A small helical binder for a Swt1-like HEPN domain-containing protein

A leucine surrounded by arginines marks the binding site on this target, a Swt1-like HEPN domain-containing protein. Facing it is a binder of 63 residues, in which mutations are tried one variant at a time, always on the best design so far, called the working design. All structures and effects on binding described here are computed, and none has been measured.

Target sequence: MQNKIKLFAMSNQMTERALDYFERETKIDLGREIESSAEDKDNQYYPQFQHNIRVEAKEMALHYEIFYCLEVSIRNIVKEKLRSELGESWWDVSDIPENIKKNVKDNIQREIDSAFTQRSDDELDYTTFGELGEIVRKNWERFGDIFNSQKGFNRVMNNLNLLRGPIAHCSPLAEDEVVRLRLTLRDWFRLME

Starting binder: QTFSEALREAMDEAGADDEEEYFAGFMELIRRTAAENGPISEEELEEMMDAYEEYLDEEDEAN

Co-folded model of the target and the binder:
Amino acid sequence: MQNKIKLFAMSNQMTERALDYFERETKIDLGREIESSAEDKDNQYYPQFQHNIRVEAKEMALHYEIFYCLEVSIRNIVKEKLRSELGESWWDVSDIPENIKKNVKDNIQREIDSAFTQRSDDELDYTTFGELGEIVRKNWERFGDIFNSQKGFNRVMNNLNLLRGPIAHCSPLAEDEVVRLRLTLRDWFRLME
Amino acid sequence: QTFSEALREAMDEAGADDEEEYFAGFMELIRRTAAENGPISEEELEEMMDAYEEYLDEEDEAN
Repeated sequence: MQNKIKLFAMSNQMTERALDYFERETKIDLGREIESSAEDKDNQYYPQFQHNIRVEAKEMALHYEIFYCLEVSIRNIVKEKLRSELGESWWDVSDIPENIKKNVKDNIQREIDSAFTQRSDDELDYTTFGELGEIVRKNWERFGDIFNSQKGFNRVMNNLNLLRGPIAHCSPLAEDEVVRLRLTLRDWFRLME
Repeated sequence: QTFSEALREAMDEAGADDEEEYFAGFMELIRRTAAENGPISEEELEEMMDAYEEYLDEEDEAN
């Protein structure tokens, strides 16, 4: 009985895939009632999580969006500045502490040894926030025309570094951590005024 | 009393001397304000954050 049910489900699934392929390649709407896409099926399962967990997840998603924008923006500005002044070999010729270069090299090698997809072509993306901050401080002469305060920059980096833990561990931000994130967002843009 | 004045008094009373102590004092003053006056609006929070950042900038310049 269960083998017949599995065979029927597998056959139906193969038929749906063929119809999906046909519609995509021909751009003809067959008018069939589309059994849920992967997105629609996820919408069936997501509401089965407890409500309080879903509320926390939505709030954390908003905080993550801010954190993501800040981290990516900071890394991009640092890369663009160093690349513009030092050329495409900027990682090798810039004033980067040797222990940081070693740590990044080790991180890249671990991805290769683990057969992971390489996360980035840029060595800077393999640094921690602490290491990123140190690179900027060692090269402050190059950044002092972009950022109006070294103490302000250090405050932004320190606060983001503190916030990485809760965000990475799916731990809801406490009230003070939300305020710290909000201040960091404001401080980042004020640095470049 | 303005929030900026309350903030400076709170920092002086606590003898706050580093950035984490300043932040702890700021959060305590926020909590006290909410307890006394009810929920803080987003606009009020932005004004409080402005005052806090001005306080930090002044302390940075003094050092």

The binder meets the target with its second and third helices. Its Phe23, Phe26, Met49, Tyr52 and Glu53 gather around that leucine, Leu183, while acidic binder side chains form salt bridges with the target's Arg155, Arg180, Arg182, Arg186 and Arg190.

Variant 1. Asp17Glu, Glu19Asp and Glu53His are made together. In the binder, Asp17 lies in a loop without lasting target contact, Glu19 pairs with target Arg155, and Glu53 pairs with target Arg190. Against the starting design, these mutations are predicted to leave a far poorer binder, and they are dropped. The variant cannot be placed reliably on the target, so no contacts are available to explain the loss, and no single mutation can be blamed.

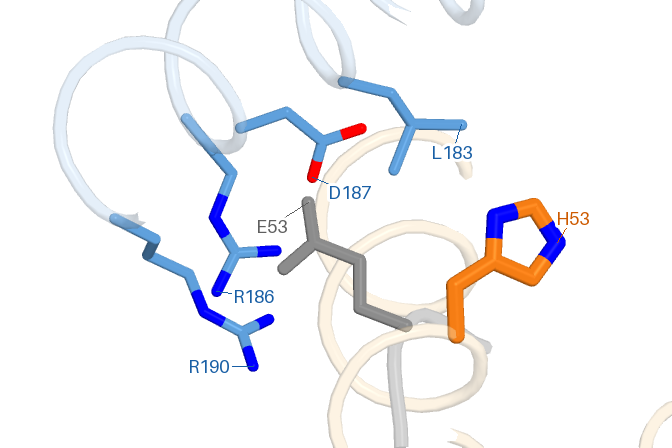
Glu53His is laid onto the earlier complex, with the old side chain in gray, the new one in orange, and target Leu183, Arg186, Asp187 and Arg190 in blue. These views use one predicted model apiece and draw its polar contacts as dashes; some don't hold up in repeat predictions, and the text doesn't count them.

Variant 2. Glu53Gln alters a third-helix residue that rests against target Leu183, Arg186 and Arg190, forming a salt bridge with Arg190 but lying near the negative Asp187. Introducing it raises the predicted affinity, and the variant becomes the working design. Gln53 retains the packing and exchanges the salt bridge for hydrogen bonds to Arg186 and Asp187. The neutral amide probably relieves repulsion from Asp187 while offering it a hydrogen bond donor.

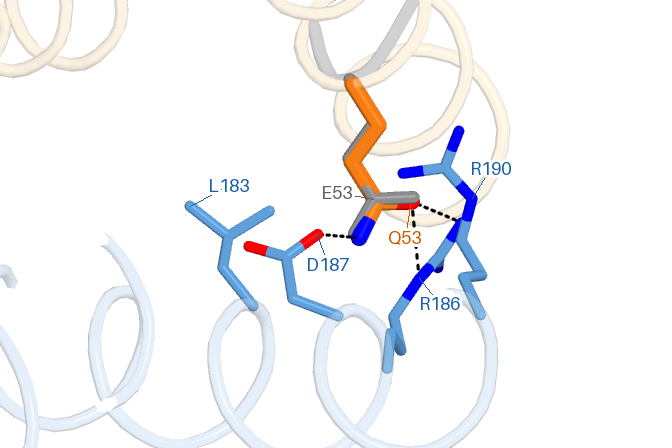
Glu53Gln is shown with target Leu183, Arg186, Asp187 and Arg190.

Variant 3. Glu19Asp, now alone, shortens the second-helix side chain that lies along target Arg155 and pairs with its charge. It yields a binder expected to grip the target far less firmly than the working design, and Glu19 stays. No dependable bound arrangement emerges. Aspartate keeps the charge with less reach, which may matter in this particular sequence, but the cause remains uncertain.

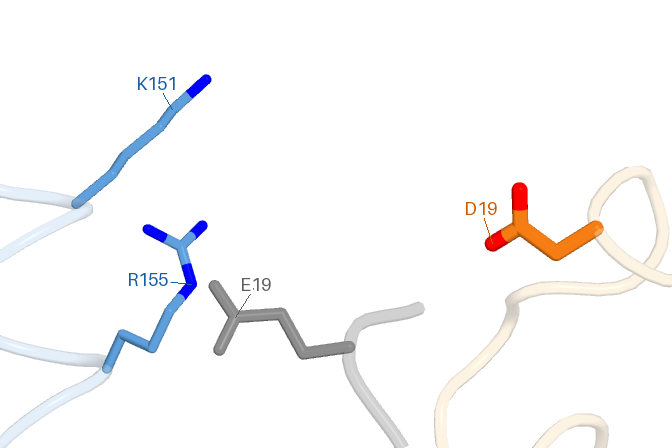
Glu19Asp is laid onto the earlier complex beside target Lys151 and Arg155.

Variant 4. Gly25Val is evaluated at a second-helix position that makes no persistent contact with the target. The result is predicted to bind more tightly than the working design, and Val25 is carried forward with Gln53. Valine makes no lasting contact either, so the interface does not explain the gain. One possibility is that replacing a flexible glycine steadies the helix that presents the binder's Phe23, Phe26 and Met27.

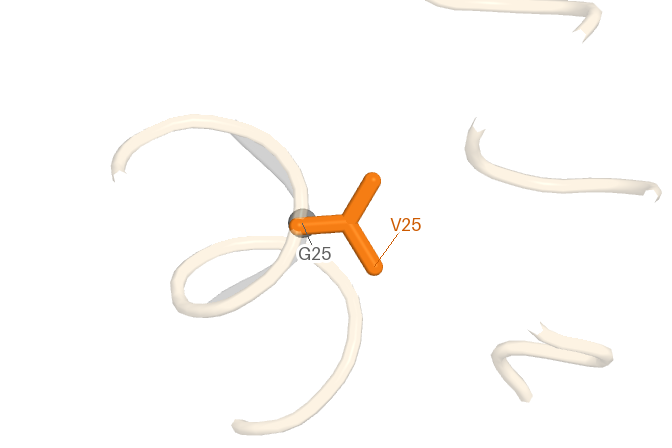
Gly25Val is shown with no target residue near enough to be drawn.

Variant 5. Asp50Glu lengthens a third-helix side chain that forms a salt bridge with target Arg186. If the binder acquires it, the complex is expected to be much less stable, so Asp50 is retained. Glu50 only grazes Arg186, and the binder's Gln53 also loses its packing against that arginine. The charge is unchanged, which suggests that this pairing depends on exactly where the carboxylate sits.

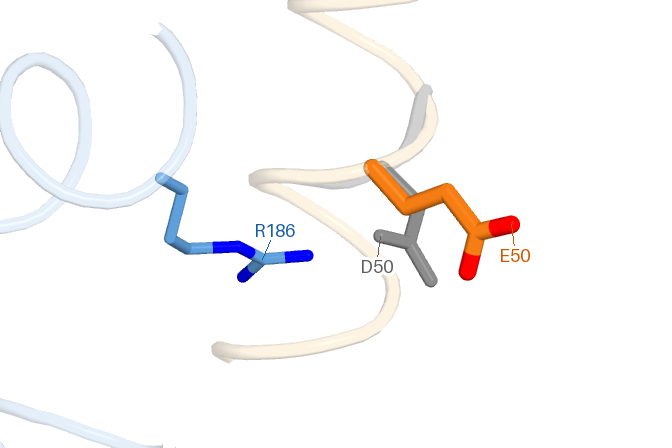
Asp50Glu is shown with target Arg186.

Variant 6. Gln53Tyr puts an aromatic ring where glutamine, in the current model, lies against target Leu183, Arg186 and Arg190 and hydrogen bonds to Asp187. The change seems to hurt predicted binding greatly and is not kept. Tyr53 rests against the same residues and forms hydrogen bonds to the backbone of Leu183 and Asp187. Farther along, however, binder Asp60 gives up its salt bridge to target Arg155 and its backbone hydrogen bond with Lys151, pairing with the lysine's charge instead. Accommodating the ring may shift the rest of the helix.

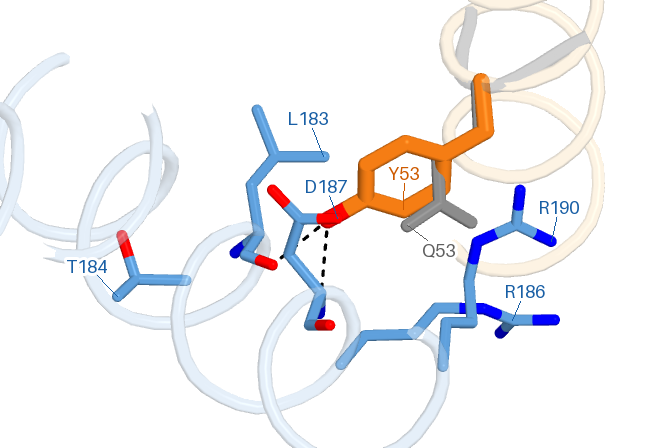
Gln53Tyr is shown with target Leu183, Thr184, Arg186, Asp187 and Arg190.

Variant 7. Phe26Leu replaces a second-helix ring that at this stage only brushes target Val179 and Leu183. Against the working design, it is predicted to leave a poorer binder, and Phe26 stays. Leucine touches the same residues just as lightly, and binder Met27 gains contact with target Glu175. These contacts do not account for the loss; the larger ring may support neighbouring side chains within the binder.

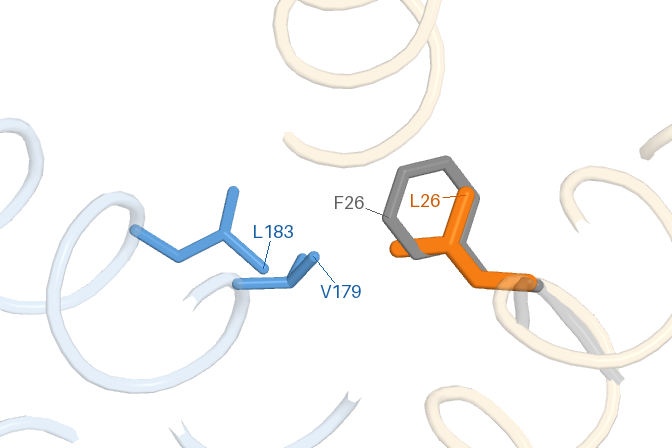
Phe26Leu is shown with target Val179 and Leu183.

Variant 8. Met49Leu changes a third-helix residue nestled against target Arg182, Leu183 and Arg186. Introducing it keeps the computed affinity about the same, and the working design retains methionine. Leu49 meets the same target residues. Either side chain can apparently cover Leu183 and the hydrocarbon stems of the flanking arginines, which offer nonpolar surface despite their charged tips.

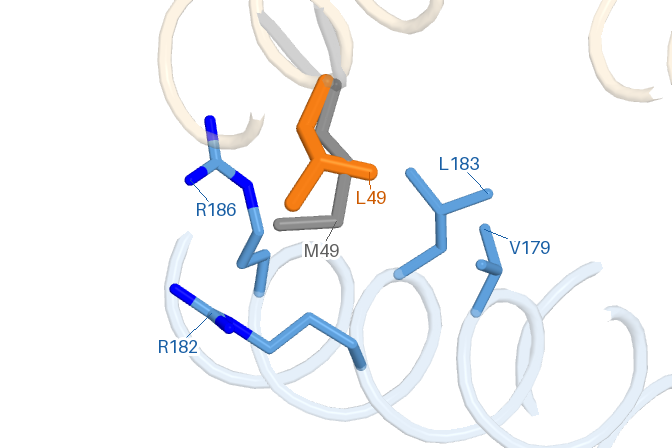
Met49Leu is shown with target Val179, Arg182, Leu183 and Arg186.

Variant 9. Gln53Ala leaves a methyl group in place of the side chain that hydrogen bonds to target Asp187 and lies against Leu183, Arg186 and Arg190. It yields a binder modelled to grip less firmly than the working design, and it is set aside. Ala53 scarcely reaches Asp187 and Arg190, and binder Phe23 loses contact with target Val179. Glutamine therefore seems to contribute through its packing and hydrogen bonding, beyond simply lacking a negative charge.

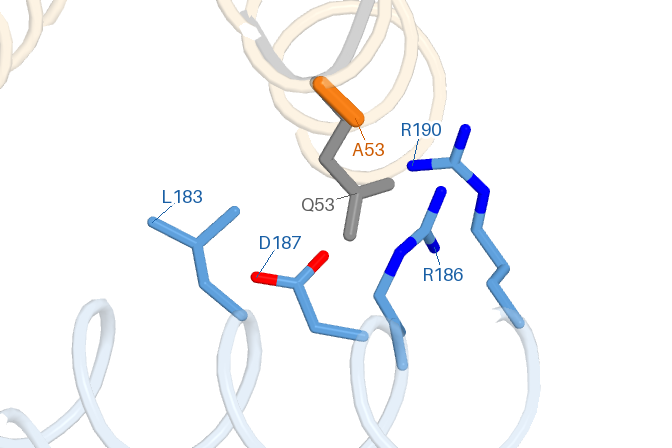
Gln53Ala is shown with target Leu183, Arg186, Asp187 and Arg190.

Variant 10. Glu9Gln, Glu19Asp and Gln53Asn are evaluated together. Glu9, in the binder's first helix, has no regular target partner; Glu19 pairs with target Arg155, and Gln53 hydrogen bonds to target Asp187. The result is predicted to be a tighter binder, and all three mutations enter the working design. Gln9 stays out of the interface, while Asp19 preserves the packing and salt bridge at Arg155. Asn53 hydrogen bonds to target Arg186 and Asp187 and rests against Arg190, although binder Phe23 loses contact with Val179. The shorter amide may fit better, but its effect is not isolated. Glu19Asp, so costly in variant 3, is tolerated here, suggesting that its effect depends on the surrounding sequence.

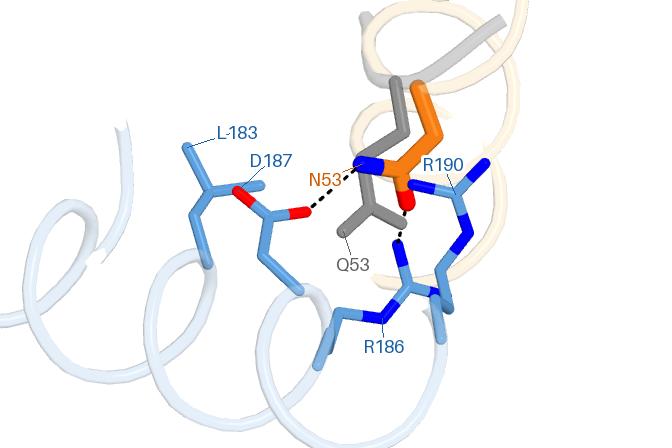
Gln53Asn is shown with target Leu183, Arg186, Asp187 and Arg190.

Variant 11. Asp57Thr replaces the third-helix carboxylate that pairs with target Arg190. With this mutation the complex is expected to be less stable, and Asp57 remains. Thr57 makes only glancing contact with the arginine, and the binder's terminal Asn63 loses a backbone hydrogen bond with target Lys151. A neutral hydroxyl is probably a poor substitute for the lost salt bridge.

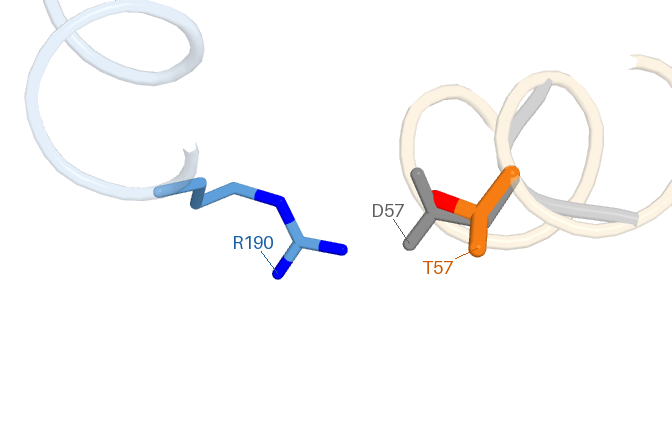
Asp57Thr is shown with target Arg190.

Variant 12. Leu45Gly, Met49His and Asn53Leu fall on successive turns of the third helix. Leu45 lightly touches target Arg182, Met49 covers Leu183 and its flanking arginines, and Asn53 hydrogen bonds to Arg186 and Asp187. The combination seems to hurt predicted binding severely and is discarded. Its position on the target is too uncertain to assign contacts. Glycine may loosen the helix, histidine is more polar than methionine, and leucine cannot make the amide's hydrogen bonds, but these effects cannot be separated.

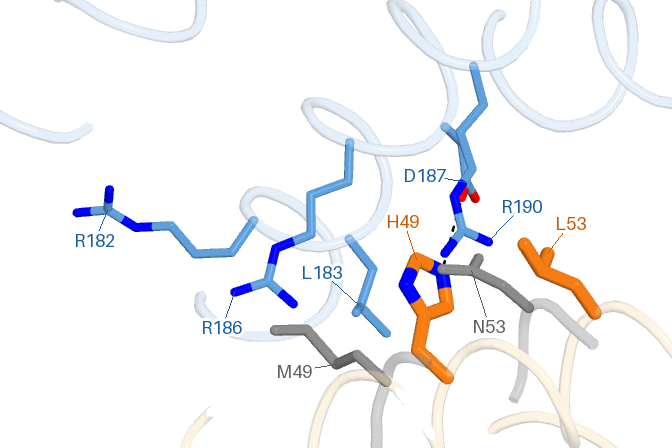
Met49His and Asn53Leu are shown with target Arg182, Leu183, Arg186, Asp187 and Arg190.

Variant 13. Asp60Gln lies near the end of the third helix, where aspartate pairs with target Arg155 and meets Lys151 through packing and a backbone hydrogen bond. Against the working design, it is predicted to leave a much poorer binder and is not adopted. Gln60 still touches Lys151 and finds a hydrogen bond to target Ser149, but the salt bridge disappears, as do the backbone hydrogen bonds linking binder residues 60 and 63 to Lys151. The aspartate probably anchors this end of the helix.

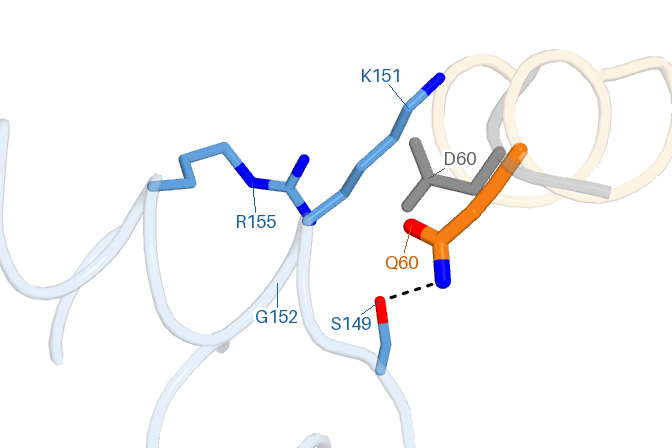
Asp60Gln is shown with target Ser149, Lys151, Gly152 and Arg155.

Variant 14. Met49Leu is tried again, now one turn from Asn53, with methionine still lying against target Arg182, Leu183 and Arg186. Introducing it leaves the predicted affinity essentially unchanged, and Met49 stays. Leucine reproduces the packing, and binder Phe23 regains contact with target Val179 without evident benefit. The two side chains appear interchangeable in both settings.

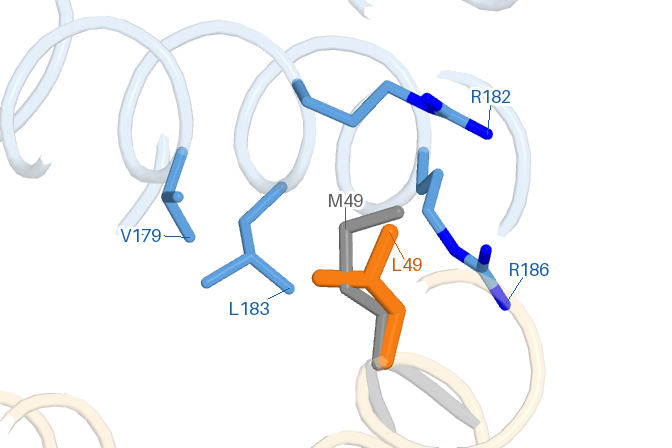
Met49Leu is shown beside target Val179, Arg182, Leu183 and Arg186.

Variant 15. Met49Ile places an isomer of leucine where methionine meets target Arg182, Leu183 and Arg186. It yields a binder computed to grip far less firmly than the working design, and it is dropped. Ile49 touches the same residues, and binder Phe23 again reaches Val179, but hydrogen bonds are lost between binder Asn53 and target Arg186 and between binder Asn63 and target Lys151. Since leucine is tolerated, shape is the likely cause: isoleucine branches next to the backbone and may alter how the helix seats.

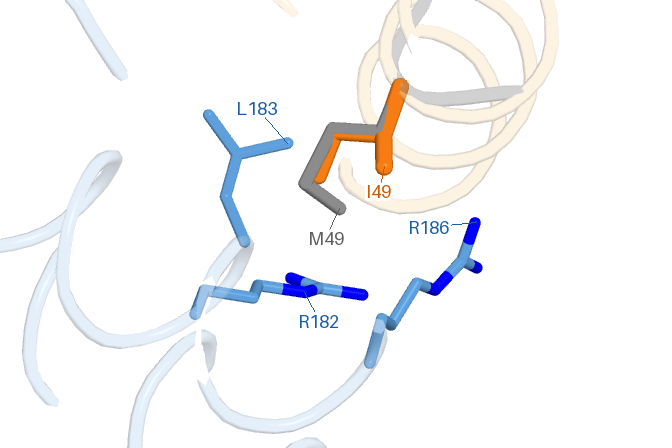
Met49Ile is shown with target Arg182, Leu183 and Arg186.

Variant 16. Phe23Glu is evaluated in the second helix, where the ring lies across target Asp176, Arg180 and Leu183. The result is predicted to be a far looser binder than the working design, which keeps Phe23. No trustworthy model of the complex is obtained. Although glutamate could in principle pair with Arg180, it probably leaves Leu183 less well covered and brings a like charge toward Asp176.

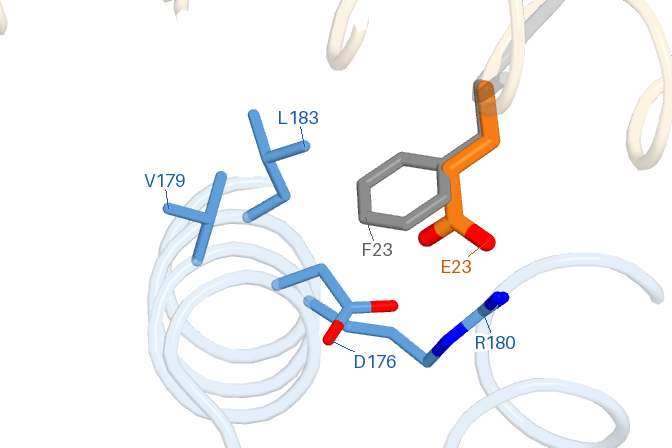
Phe23Glu is laid onto the earlier complex beside target Asp176, Val179, Arg180 and Leu183.

Variant 17. Met49Arg, Leu56Phe and Asp57Glu are combined in the third helix. Met49 sits against target Arg182, Leu183 and Arg186, Leu56 leans on target Arg155, and Asp57 pairs with Arg190. The changes seem to hurt modelled binding greatly, and none is kept. The binder finds no well-defined placement. An arginine among the target's arginines plausibly causes repulsion, but the added bulk at 56 or length at 57 could also contribute.

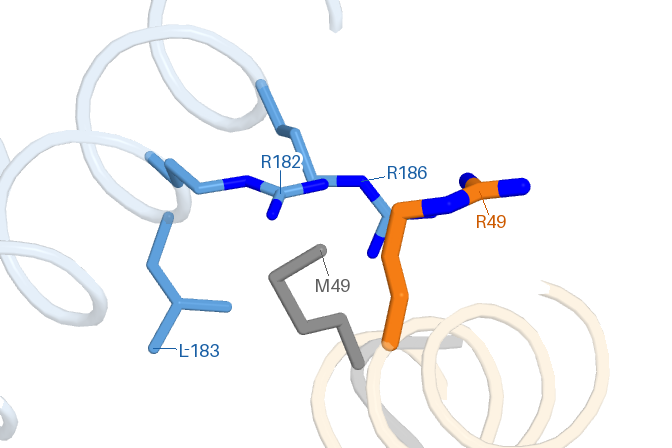
Met49Arg is laid onto the earlier complex beside target Arg182, Leu183 and Arg186.

The best design overall is variant 10, which is predicted to bind far better than the starting binder and has a confidently modelled interface. It differs from the start by Glu9Gln, Glu19Asp, Gly25Val and Glu53Asn.

Final binder: QTFSEALRQAMDEAGADDDEEYFAVFMELIRRTAAENGPISEEELEEMMDAYNEYLDEEDEAN

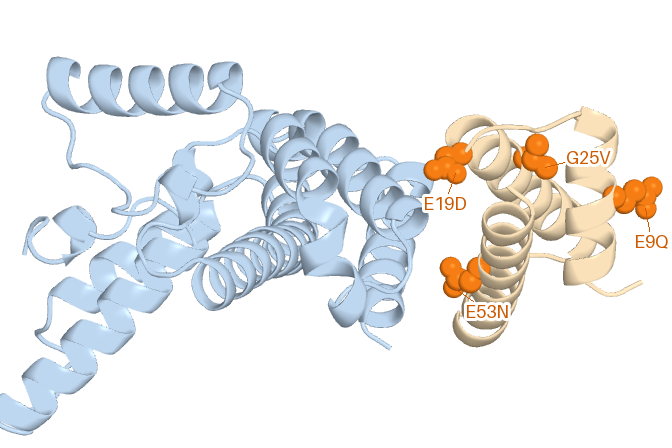
The final complex is shown with the target in pale blue, the binder in pale orange, and the side chains that differ from the start as orange spheres.

The predictions favor a nonpolar centre over target Leu183, supplied by the binder's Phe23, Phe26, Met49 and Tyr52, with Met27 covering the nearby Val179. Phenylalanine is preferred to glutamate at 23 and to leucine at 26. Position 49 accepts methionine or leucine, while isoleucine is strongly disfavored. Away from the interface, valine is preferred to glycine at 25.

Around this centre, the predictions favor carboxylates placed to meet the target's arginines: binder Asp50 at Arg186, Asp57 at Arg190 and Asp60 at Arg155. Lengthening the first, or giving the others the neutral replacements tried, weakens predicted binding. Binder Glu20, Glu42 and Glu46 add salt bridges whose importance is untested, and the acid at 19 is accepted as aspartate only in the company of other changes.

Negative charge is not favored everywhere on this basic surface. Binder position 53 faces target Asp187 between Arg186 and Arg190, and there the predictions prefer a neutral amide, glutamine or asparagine, that can both donate and accept hydrogen bonds. At that position they weigh against the like charge of glutamate, the short reach of alanine and the bulk of tyrosine.